# Nanobody substitutions against a barstar domain protein

A tryptophan on a helix presents its broad aromatic ring at this site, with aliphatic side chains and charged groups nearby. The target is a bacterial barstar (barnase inhibitor) domain-containing protein, and the binder is a 118-residue nanobody. Every structure here, and every verdict on binding, comes from computation rather than measurement.

Target sequence: MILVPAERLDGVRTHLADAGYAVVEATTPVHADLRGAQAELAAALGLPSPAERNLDAMVDTLRDLPQIWDGRMVALLWKDAERLACADGRGWWILGEILDDADDLTVVAFGEARIGRPPAAGDAASEDGAGRDAGGDR

Starting nanobody: QWQLVESGGGLVQAGGSLRLSCTASGFIFSRNVMGWYRQTAGNEREWVAFISQKGSTPYADSVKGRFTISRDNAKNTVYLQMNSLKPEDTAVYYCAAITLGEDIEDHWGQGTPVTVSS

Folding the sequences together gives this model.
């Protein structure tokens, strides 16, 4: 997962809304840790308890996103995501993998511009310049 | 109940290759993040490579392009293919399973030693 400059947030929000996405927003708390970021993401996505406190539950409840959002494609704008990436690189990578693995979910993570990704988990996607492979599946 | 068994370590000349294997039992393998760490004498254990349940594979900078992690869910096995080995790759290599829940937890094997001679 890569960080997009925060200045692009309004343009990205408008583009996704115009494309028919249900757009939701979450912000990493100032005292960033995995639990706090997880809780904000779960709340924004409307995931039922205990998704806010249990990563396996978050994985399982993400499969229900279409039911929660009435069949709409969901776009999550994750603001201040760099707070987690800097504070807990492994936690940030694990959350990123969980979110990237969710069908019918598009995630755009925002933060202060940094060249490259935090090194804590290395290159999660081997970047090679292509952005994400889109998954393609629903 | 959790068991991770590493194999494939040994002595190899610089520039050579080794393939490490780790077989897991006592948990749902396909749901866990699997990985490899290594430790040299007198140093902290360091991360080498992870593989997610969907097959995303981050690597430490020191091994990128030389090491490849893979998994076979049918065999509950994760592999580390190590090519172009260097003397600084000499370490005990540990398989890790990372479980998800209320906390992220690491589970370790006993390790397999790798020695790269110049």
């Amino acid at each position: 997962m890569i960080l997009v400059p925060a200045e692009r947030l309004d343009g990205v929000r408008t583009h996704l809304a115009d494309a028919g996405y249900a757009v939701v927003e979450a912000t990493t708390p100032v005292h960033a840790d995995l639990r706090g970021a997880q809780a904000e993401l779960a709340a924004a996505l409307g995931l039922p308890s205990p998704a806010e406190r249990n990563l396996d539950a978050m994985v399982d409840t993400l499969r229900d996103l279409p039911q929660i959002w009435d069949g709409r494609m969901v776009a999550l704008l994750w603001k201040d995501a760099e707070r987690l990436a800097c504070a807990d690189g492994r936690g940030w990578w694990i959350l990123g993998e969980i979110l990237d693995d969710a069908d019918d979910l598009t995630v755009v993570a925002f933060g202060e511009a940094r060249i490259g990704r935090p090194p804590a988990a290395g290159d999660a996607a081997s970047e090679d310049g292509a952005g994400r492979d889109a998954g393609g599946d629903r | 109940q959790w068991q991770l068994v590493e194999s494939g370590g040994g002595l190899v000349q610089a520039g050579g290759s080794l393939r490490l294997s780790c077989t897991a039992s006592g948990f749902i393998f396909s749901r866990n993040v699997m990985g490899w760490y290594r430790q040299t004498a007198g140093n902290e254990r360091e991360w080498v490579a992870f593989i997610s349940q969907k097959g995303s594979t981050p690597y430490a900078d020191s091994v990128k392009g030389r090491f490849t992690i893979s998994r076979d869910n049918a065999k509950n096995t994760v592999y580390l293919q190590m090519n172009s080995l260097k003397p600084e790759d000499t370490a005990v290599y540990y398989c890790a399973a990372i479980t998800l829940g209320e906390d992220i937890e690491d589970h370790w094997g006993q390790g397999t030693p790798v020695t790269v001679s110049s």

Numbering is sequential along each chain and follows no antibody scheme. Initially, binder Val33, Phe50, Ser52 and Pro58 surround target Trp93, while CDR3 reaches target Leu34, Arg35 and Leu55. Each mutant is built on and compared with the baseline, the best design so far.

## E102Y/D106Y

Computed against the starting design, E102Y/D106Y is negative for binding. In CDR3, Glu102 has a backbone hydrogen bond with target Arg35, and Asp106 a salt bridge with target Arg90. The mutant cannot be placed reliably, and neither tyrosine can be blamed alone.

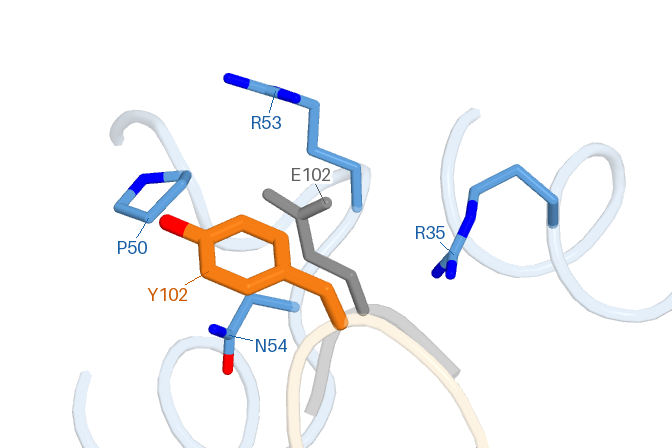
E102Y, with the old side chain gray, the new one orange, and target Arg35, Arg53 and Asn54 blue. The close-ups each come from a single predicted structure, whose polar contacts are dashed; the text follows the consensus of the predictions, so the two can differ.

## I98E/L100G

If I98E/L100G is introduced, binding is predicted to weaken. CDR3 Leu100 rests on target Leu55, while binder Ile98 grazes target Arg90 and Ile94. The new pose is uncertain, but removing a leucine and adding charge near nonpolar surface could both be costly.

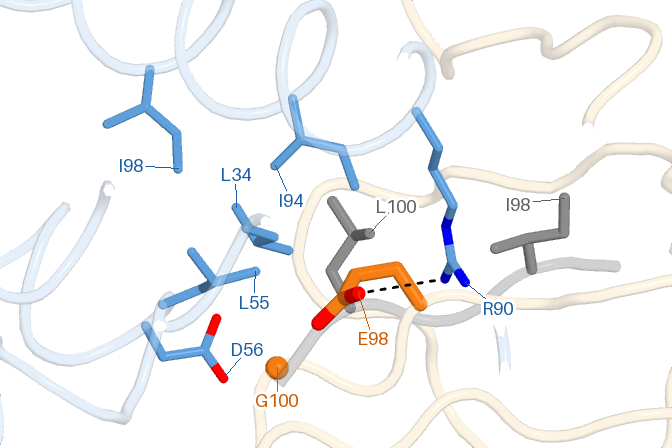
I98E/L100G with target Leu34, Leu55, Arg90 and Ile94.

## G101D

Relative to the baseline, G101D seems to disfavor complex formation in the model. CDR3 Gly101 hydrogen-bonds to target Leu55, backbone to backbone. Such a close approach may leave little room for a side chain, though no dependable pose confirms this.

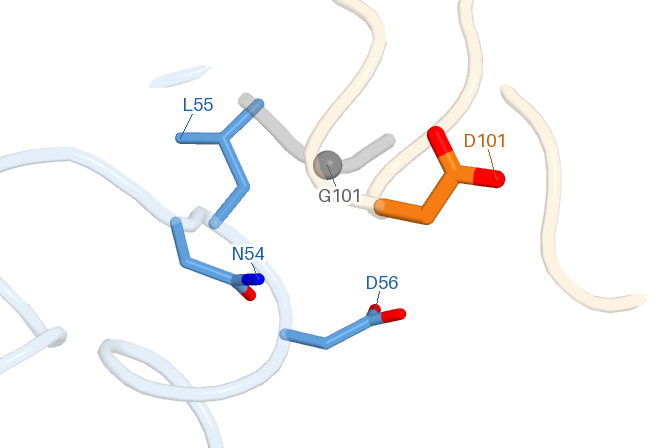
G101D with target Asn54, Leu55 and Asp56.

## R31G

Think of R31G as a predicted downgrade to binding. CDR1 Arg31 forms a salt bridge with target Asp60. Glycine removes that charge and may loosen the loop, and the mutant's placement is unresolved.

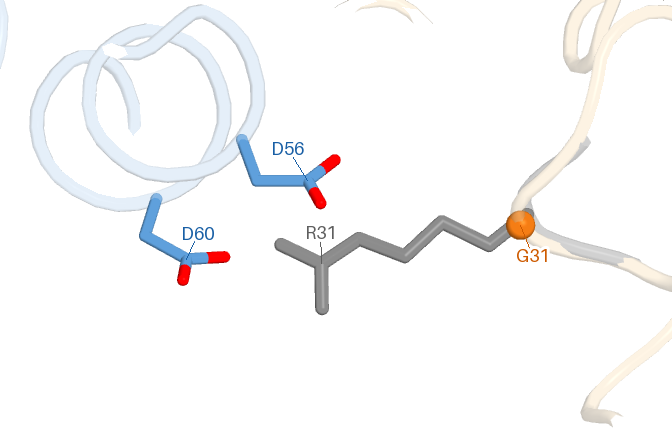
R31G laid onto the baseline pose, with target Asp56 and Asp60.

## S52H

S52H computes as negative for binding against the baseline. CDR2 Ser52 lies against target Trp93 and hydrogen-bonds to target Glu97. A histidine ring is plausibly too bulky to do both, although the mutant yields no trustworthy pose.

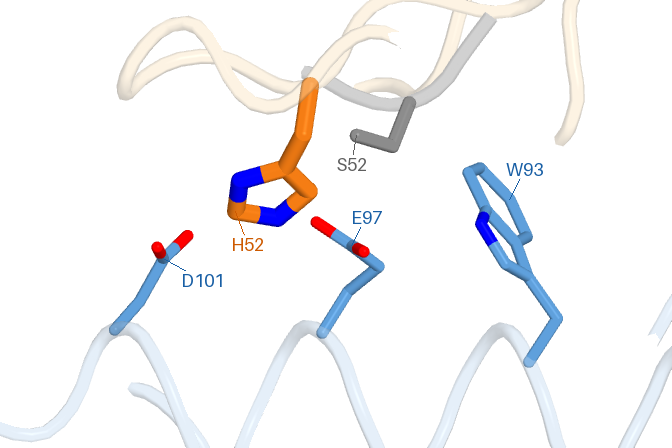
S52H with target Trp93, Glu97 and Asp101.

## V33I/D103E

With V33I/D103E introduced, binding is expected to improve. The pose shifts, and CDR1 Ile33 keeps valine's contact with target Trp93 while also reaching Ile94. In CDR3, Asp103's salt bridge with target Arg35 gives way to a glancing touch from Glu103. Extra nonpolar packing may outweigh that loss, but the effects are not separated. Both substitutions enter the baseline.

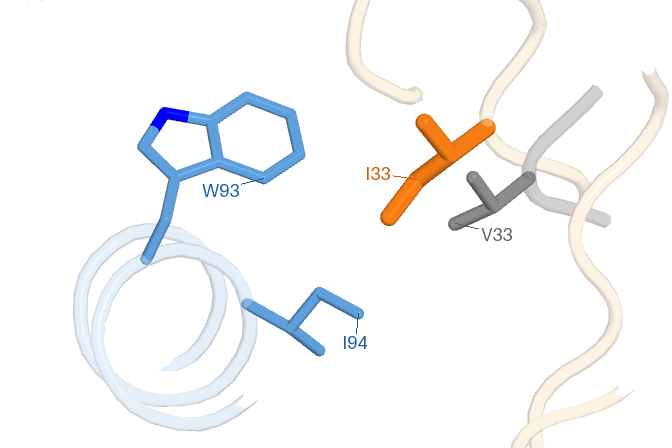
V33I with target Trp93 and Ile94.

## Y59Q/G101Y

Relative to the new baseline, Y59Q/G101Y is predicted to strongly disfavor complex formation. CDR2 Tyr59 has no lasting target contact, whereas binder Gly101 holds the backbone bond to target Leu55. Crowding at 101 is the likelier cause, but paired substitutions and an uncertain pose leave this open.

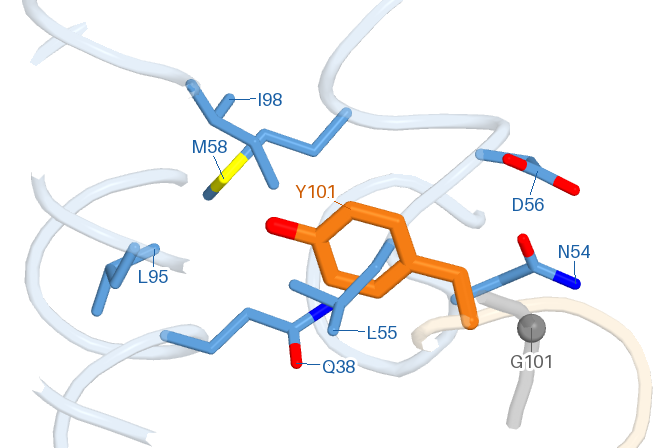
G101Y laid onto the baseline pose, with target Asn54, Leu55 and Asp56.

## N32H/K54R

Think of N32H/K54R as a modelled upgrade. CDR1 position 32 makes no steady contact before or after. CDR2 Lys54 concentrates on target Asp101, through packing, a salt bridge and a hydrogen bond to its backbone. In a shifted pose, Arg54 still leans on that aspartate but pairs with target Glu97 and Asp100. Its broad guanidinium probably suits this acidic cluster, though His32 may contribute indirectly. Both are carried forward.

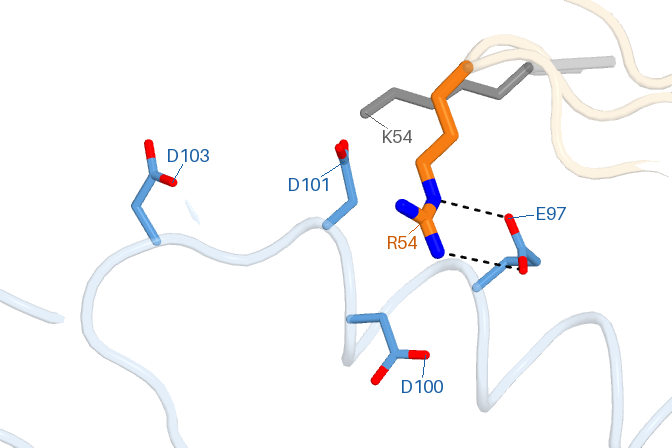
K54R with target Glu97, Asp100 and Asp101.

## S52N

Computed against the baseline, S52N is strongly negative for binding. Asparagine loses serine's packing on target Trp93 and its hydrogen bond to Glu97, merely brushing target Glu97 and Asp101. The binder moves, and its Arg54 trades target Asp100 for Asp101. Even a modestly larger polar group appears to fit poorly.

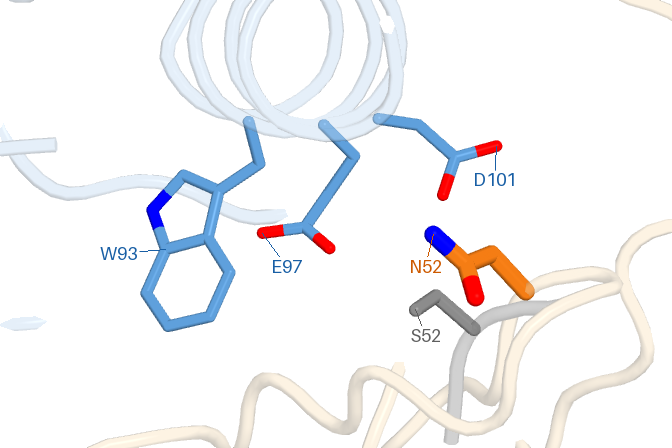
S52N with target Trp93, Glu97 and Asp101.

## P58S/G101F

If P58S/G101F is introduced, predicted binding weakens sharply. CDR2 Pro58 sits against target Trp93, and serine offers less nonpolar surface. Phenylalanine may also obstruct the backbone bond from binder position 101 to target Leu55. No reliable pose distinguishes these explanations.

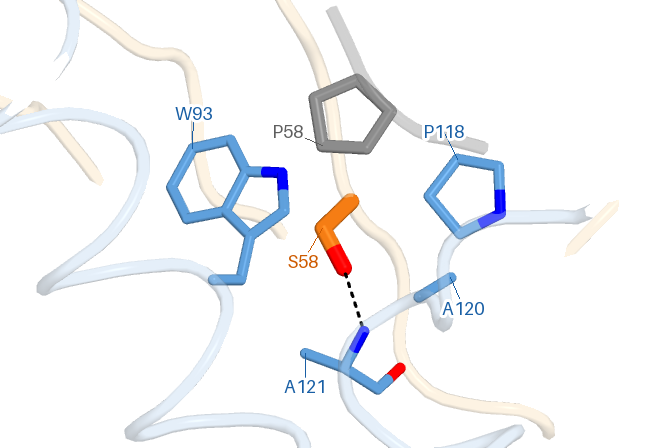
P58S with target Trp93, Pro118, Ala120 and Ala121.

## P58L

Relative to the baseline, P58L seems to favor the modelled complex. Leucine contacts target Trp93 as proline does, while the pose adjusts and binder Arg54 switches a salt bridge from target Asp100 to Asp101. Leucine may cover the ring better, but the contacts do not clearly explain the gain. Leu58 is retained.

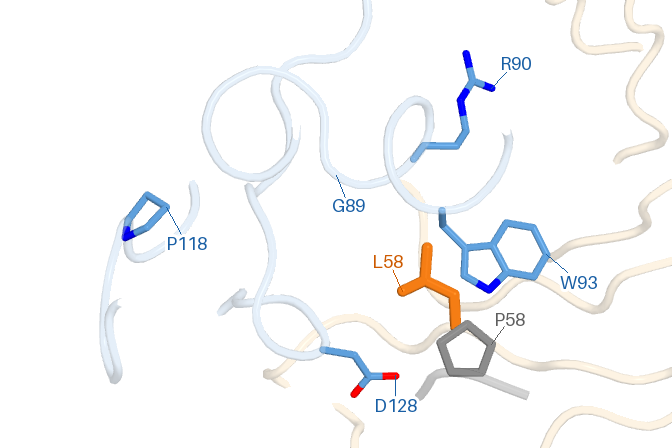
P58L with target Gly89, Arg90 and Trp93.

## S52R

Think of S52R as a large predicted downgrade. Arginine keeps the packing on target Trp93 and Glu97 and adds a salt bridge to target Asp101, while binder Ile33 reaches target Ile94 in the altered pose. Serine's hydrogen bond to Glu97 disappears, however, suggesting that a small, well-placed hydroxyl is worth more than the added contacts.

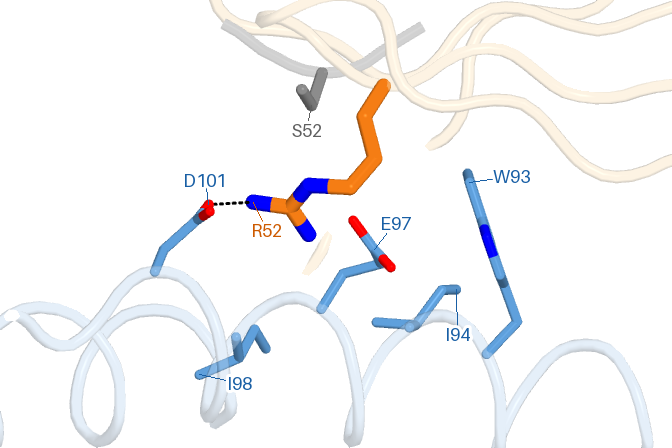
S52R with target Trp93, Ile94, Glu97 and Asp101.

## D106T

D106T computes as positive for binding against the baseline. CDR3 loses its salt bridge to target Arg90, and Thr106 makes no steady contact. As the pose shifts, Arg90 gives up a hydrogen bond with binder Tyr37 and settles against framework Trp47 and CDR2 Leu58. Binder Arg54 returns from target Asp101 to Asp100, and binder Ile104 leaves target Ile94. Releasing Arg90 to pack elsewhere may explain the gain. Thr106 joins the baseline.

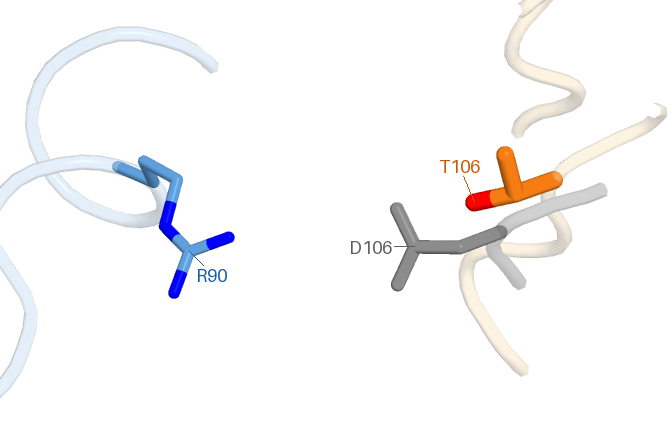
D106T with target Arg90.

## E102D/T106D

If E102D/T106D is introduced, binding is expected to weaken. Binder Asp106 recaptures target Arg90, which leaves binder Trp47 and Leu58. Binder Asp102 keeps the backbone bond with target Arg35 and replaces packing on target Asn54 with a hydrogen bond, but loses the longer glutamate's salt bridge to target Arg53. Either substitution could contribute.

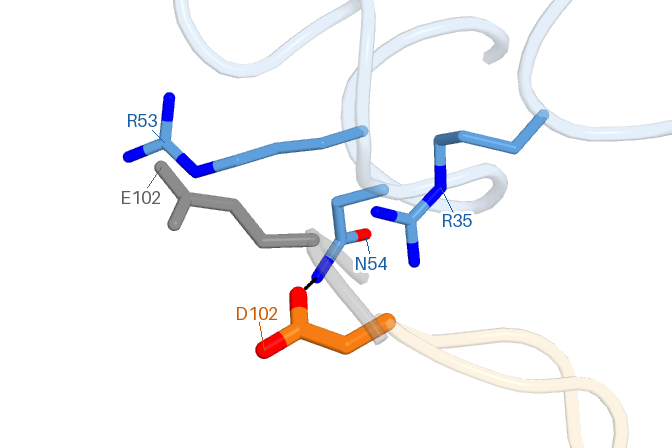
E102D with target Arg35, Arg53 and Asn54.

## G101A

Relative to the baseline, G101A seems to disfavor the computed complex. Alanine only skims target Asn54, Leu55 and Asp56, and the backbone bond to Leu55 is lost, as is binder Arg54's bridge to target Asp100. Even a methyl appears excessive, whether through crowding or by restricting backbone shape.

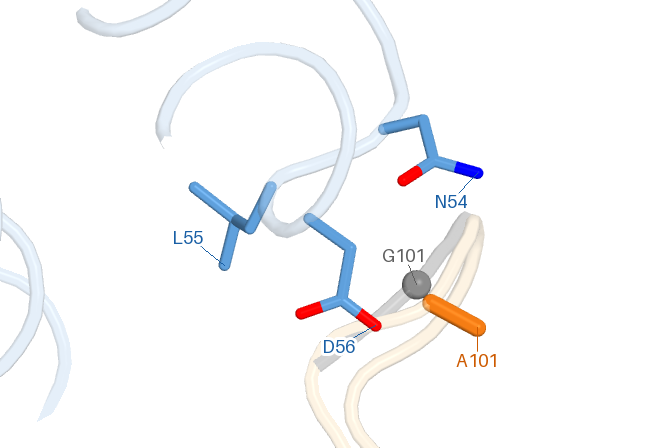
G101A with target Asn54, Leu55 and Asp56.

## R54K/L58P

Think of the double reversion R54K/L58P as a major downgrade to predicted binding. Lysine pairs with target Asp101 in place of Glu97 and Asp100. Proline keeps target Trp93 but loses Arg90, as binder Trp47 also does, and binder Glu102 parts from target Arg53. New contacts from binder Ile104 and Thr106 in the shifted pose apparently fail to compensate.

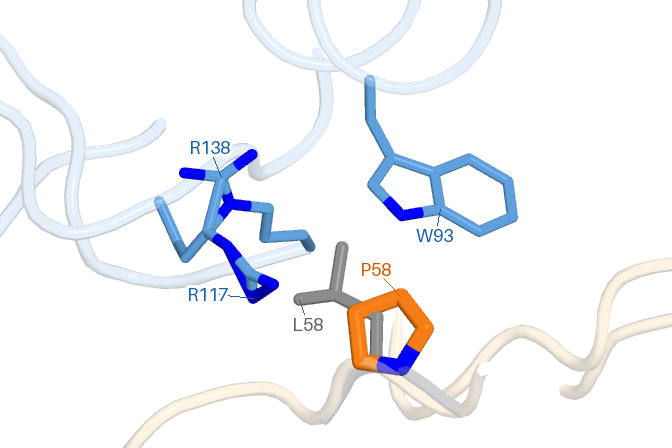
L58P, with the old binder laid onto the new pose, beside target Trp93, Arg117 and Arg138.

## I33V/L58Q

Computed against the baseline, I33V/L58Q is strongly negative for binding. Both positions still touch target Trp93, but the pose moves, and target Arg90 exchanges packing with binder residues 47 and 58 for a hydrogen bond to Thr106. Reduced hydrophobic coverage is a plausible cause, with each substitution's share unknown.

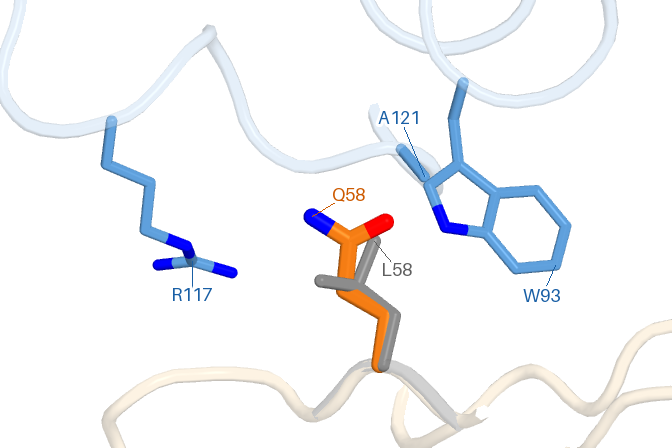
L58Q, with the old binder laid onto the new pose, beside target Trp93, Arg117 and Ala121.

## N32H/V33I/K54R/P58L/D103E/D106T

The best design overall combines these substitutions. It has a confidently modelled interface and is predicted to bind far better than the start.

Final nanobody: QWQLVESGGGLVQAGGSLRLSCTASGFIFSRHIMGWYRQTAGNEREWVAFISQRGSTLYADSVKGRFTISRDNAKNTVYLQMNSLKPEDTAVYYCAAITLGEEIETHWGQGTPVTVSS

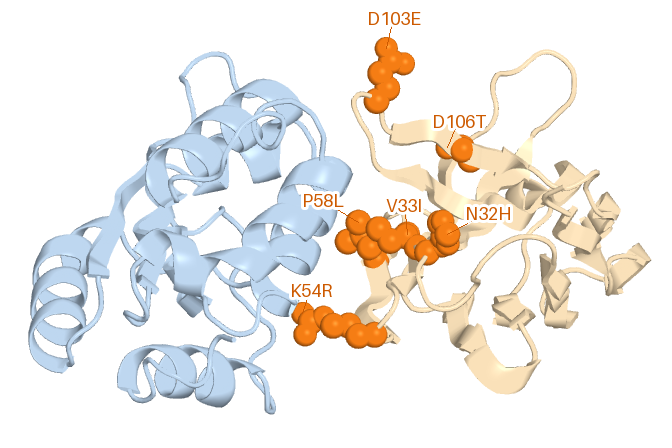
The final complex, with the target pale blue, the binder pale orange and side chains that differ from the start as orange spheres.

The predictions favor a hydrophobic cradle for target Trp93, formed by binder Ile33, Phe50 and Leu58. Target Arg90 lies against binder Trp47, Phe50 and Leu58, an arrangement favored by threonine over aspartate at binder position 106. For the acidic patch, they favor binder Arg54 spanning target Glu97 and Asp100, with binder Ser52 and Ser56 hydrogen-bonding to Glu97.

In CDR3, the favored design has nonpolar Leu100 and Ile104 on target Leu55, Gly101 bonded to that leucine's backbone, and Glu102 long enough to reach target Arg53. Support for binder positions 33, 54, 100 and 102 comes from paired substitutions, and 47, 50, 56 and 104 are never varied. Binder Arg31 ends near the like-charged target Arg63, so its early advantage over glycine may not persist.

The clearest things to avoid, by these predictions, are a residue larger than serine at binder position 52, a side chain at 101, and a return to proline at 58 or aspartate at 106. At both 52 and 106, the residue that makes a salt bridge fares worse than the one that does not.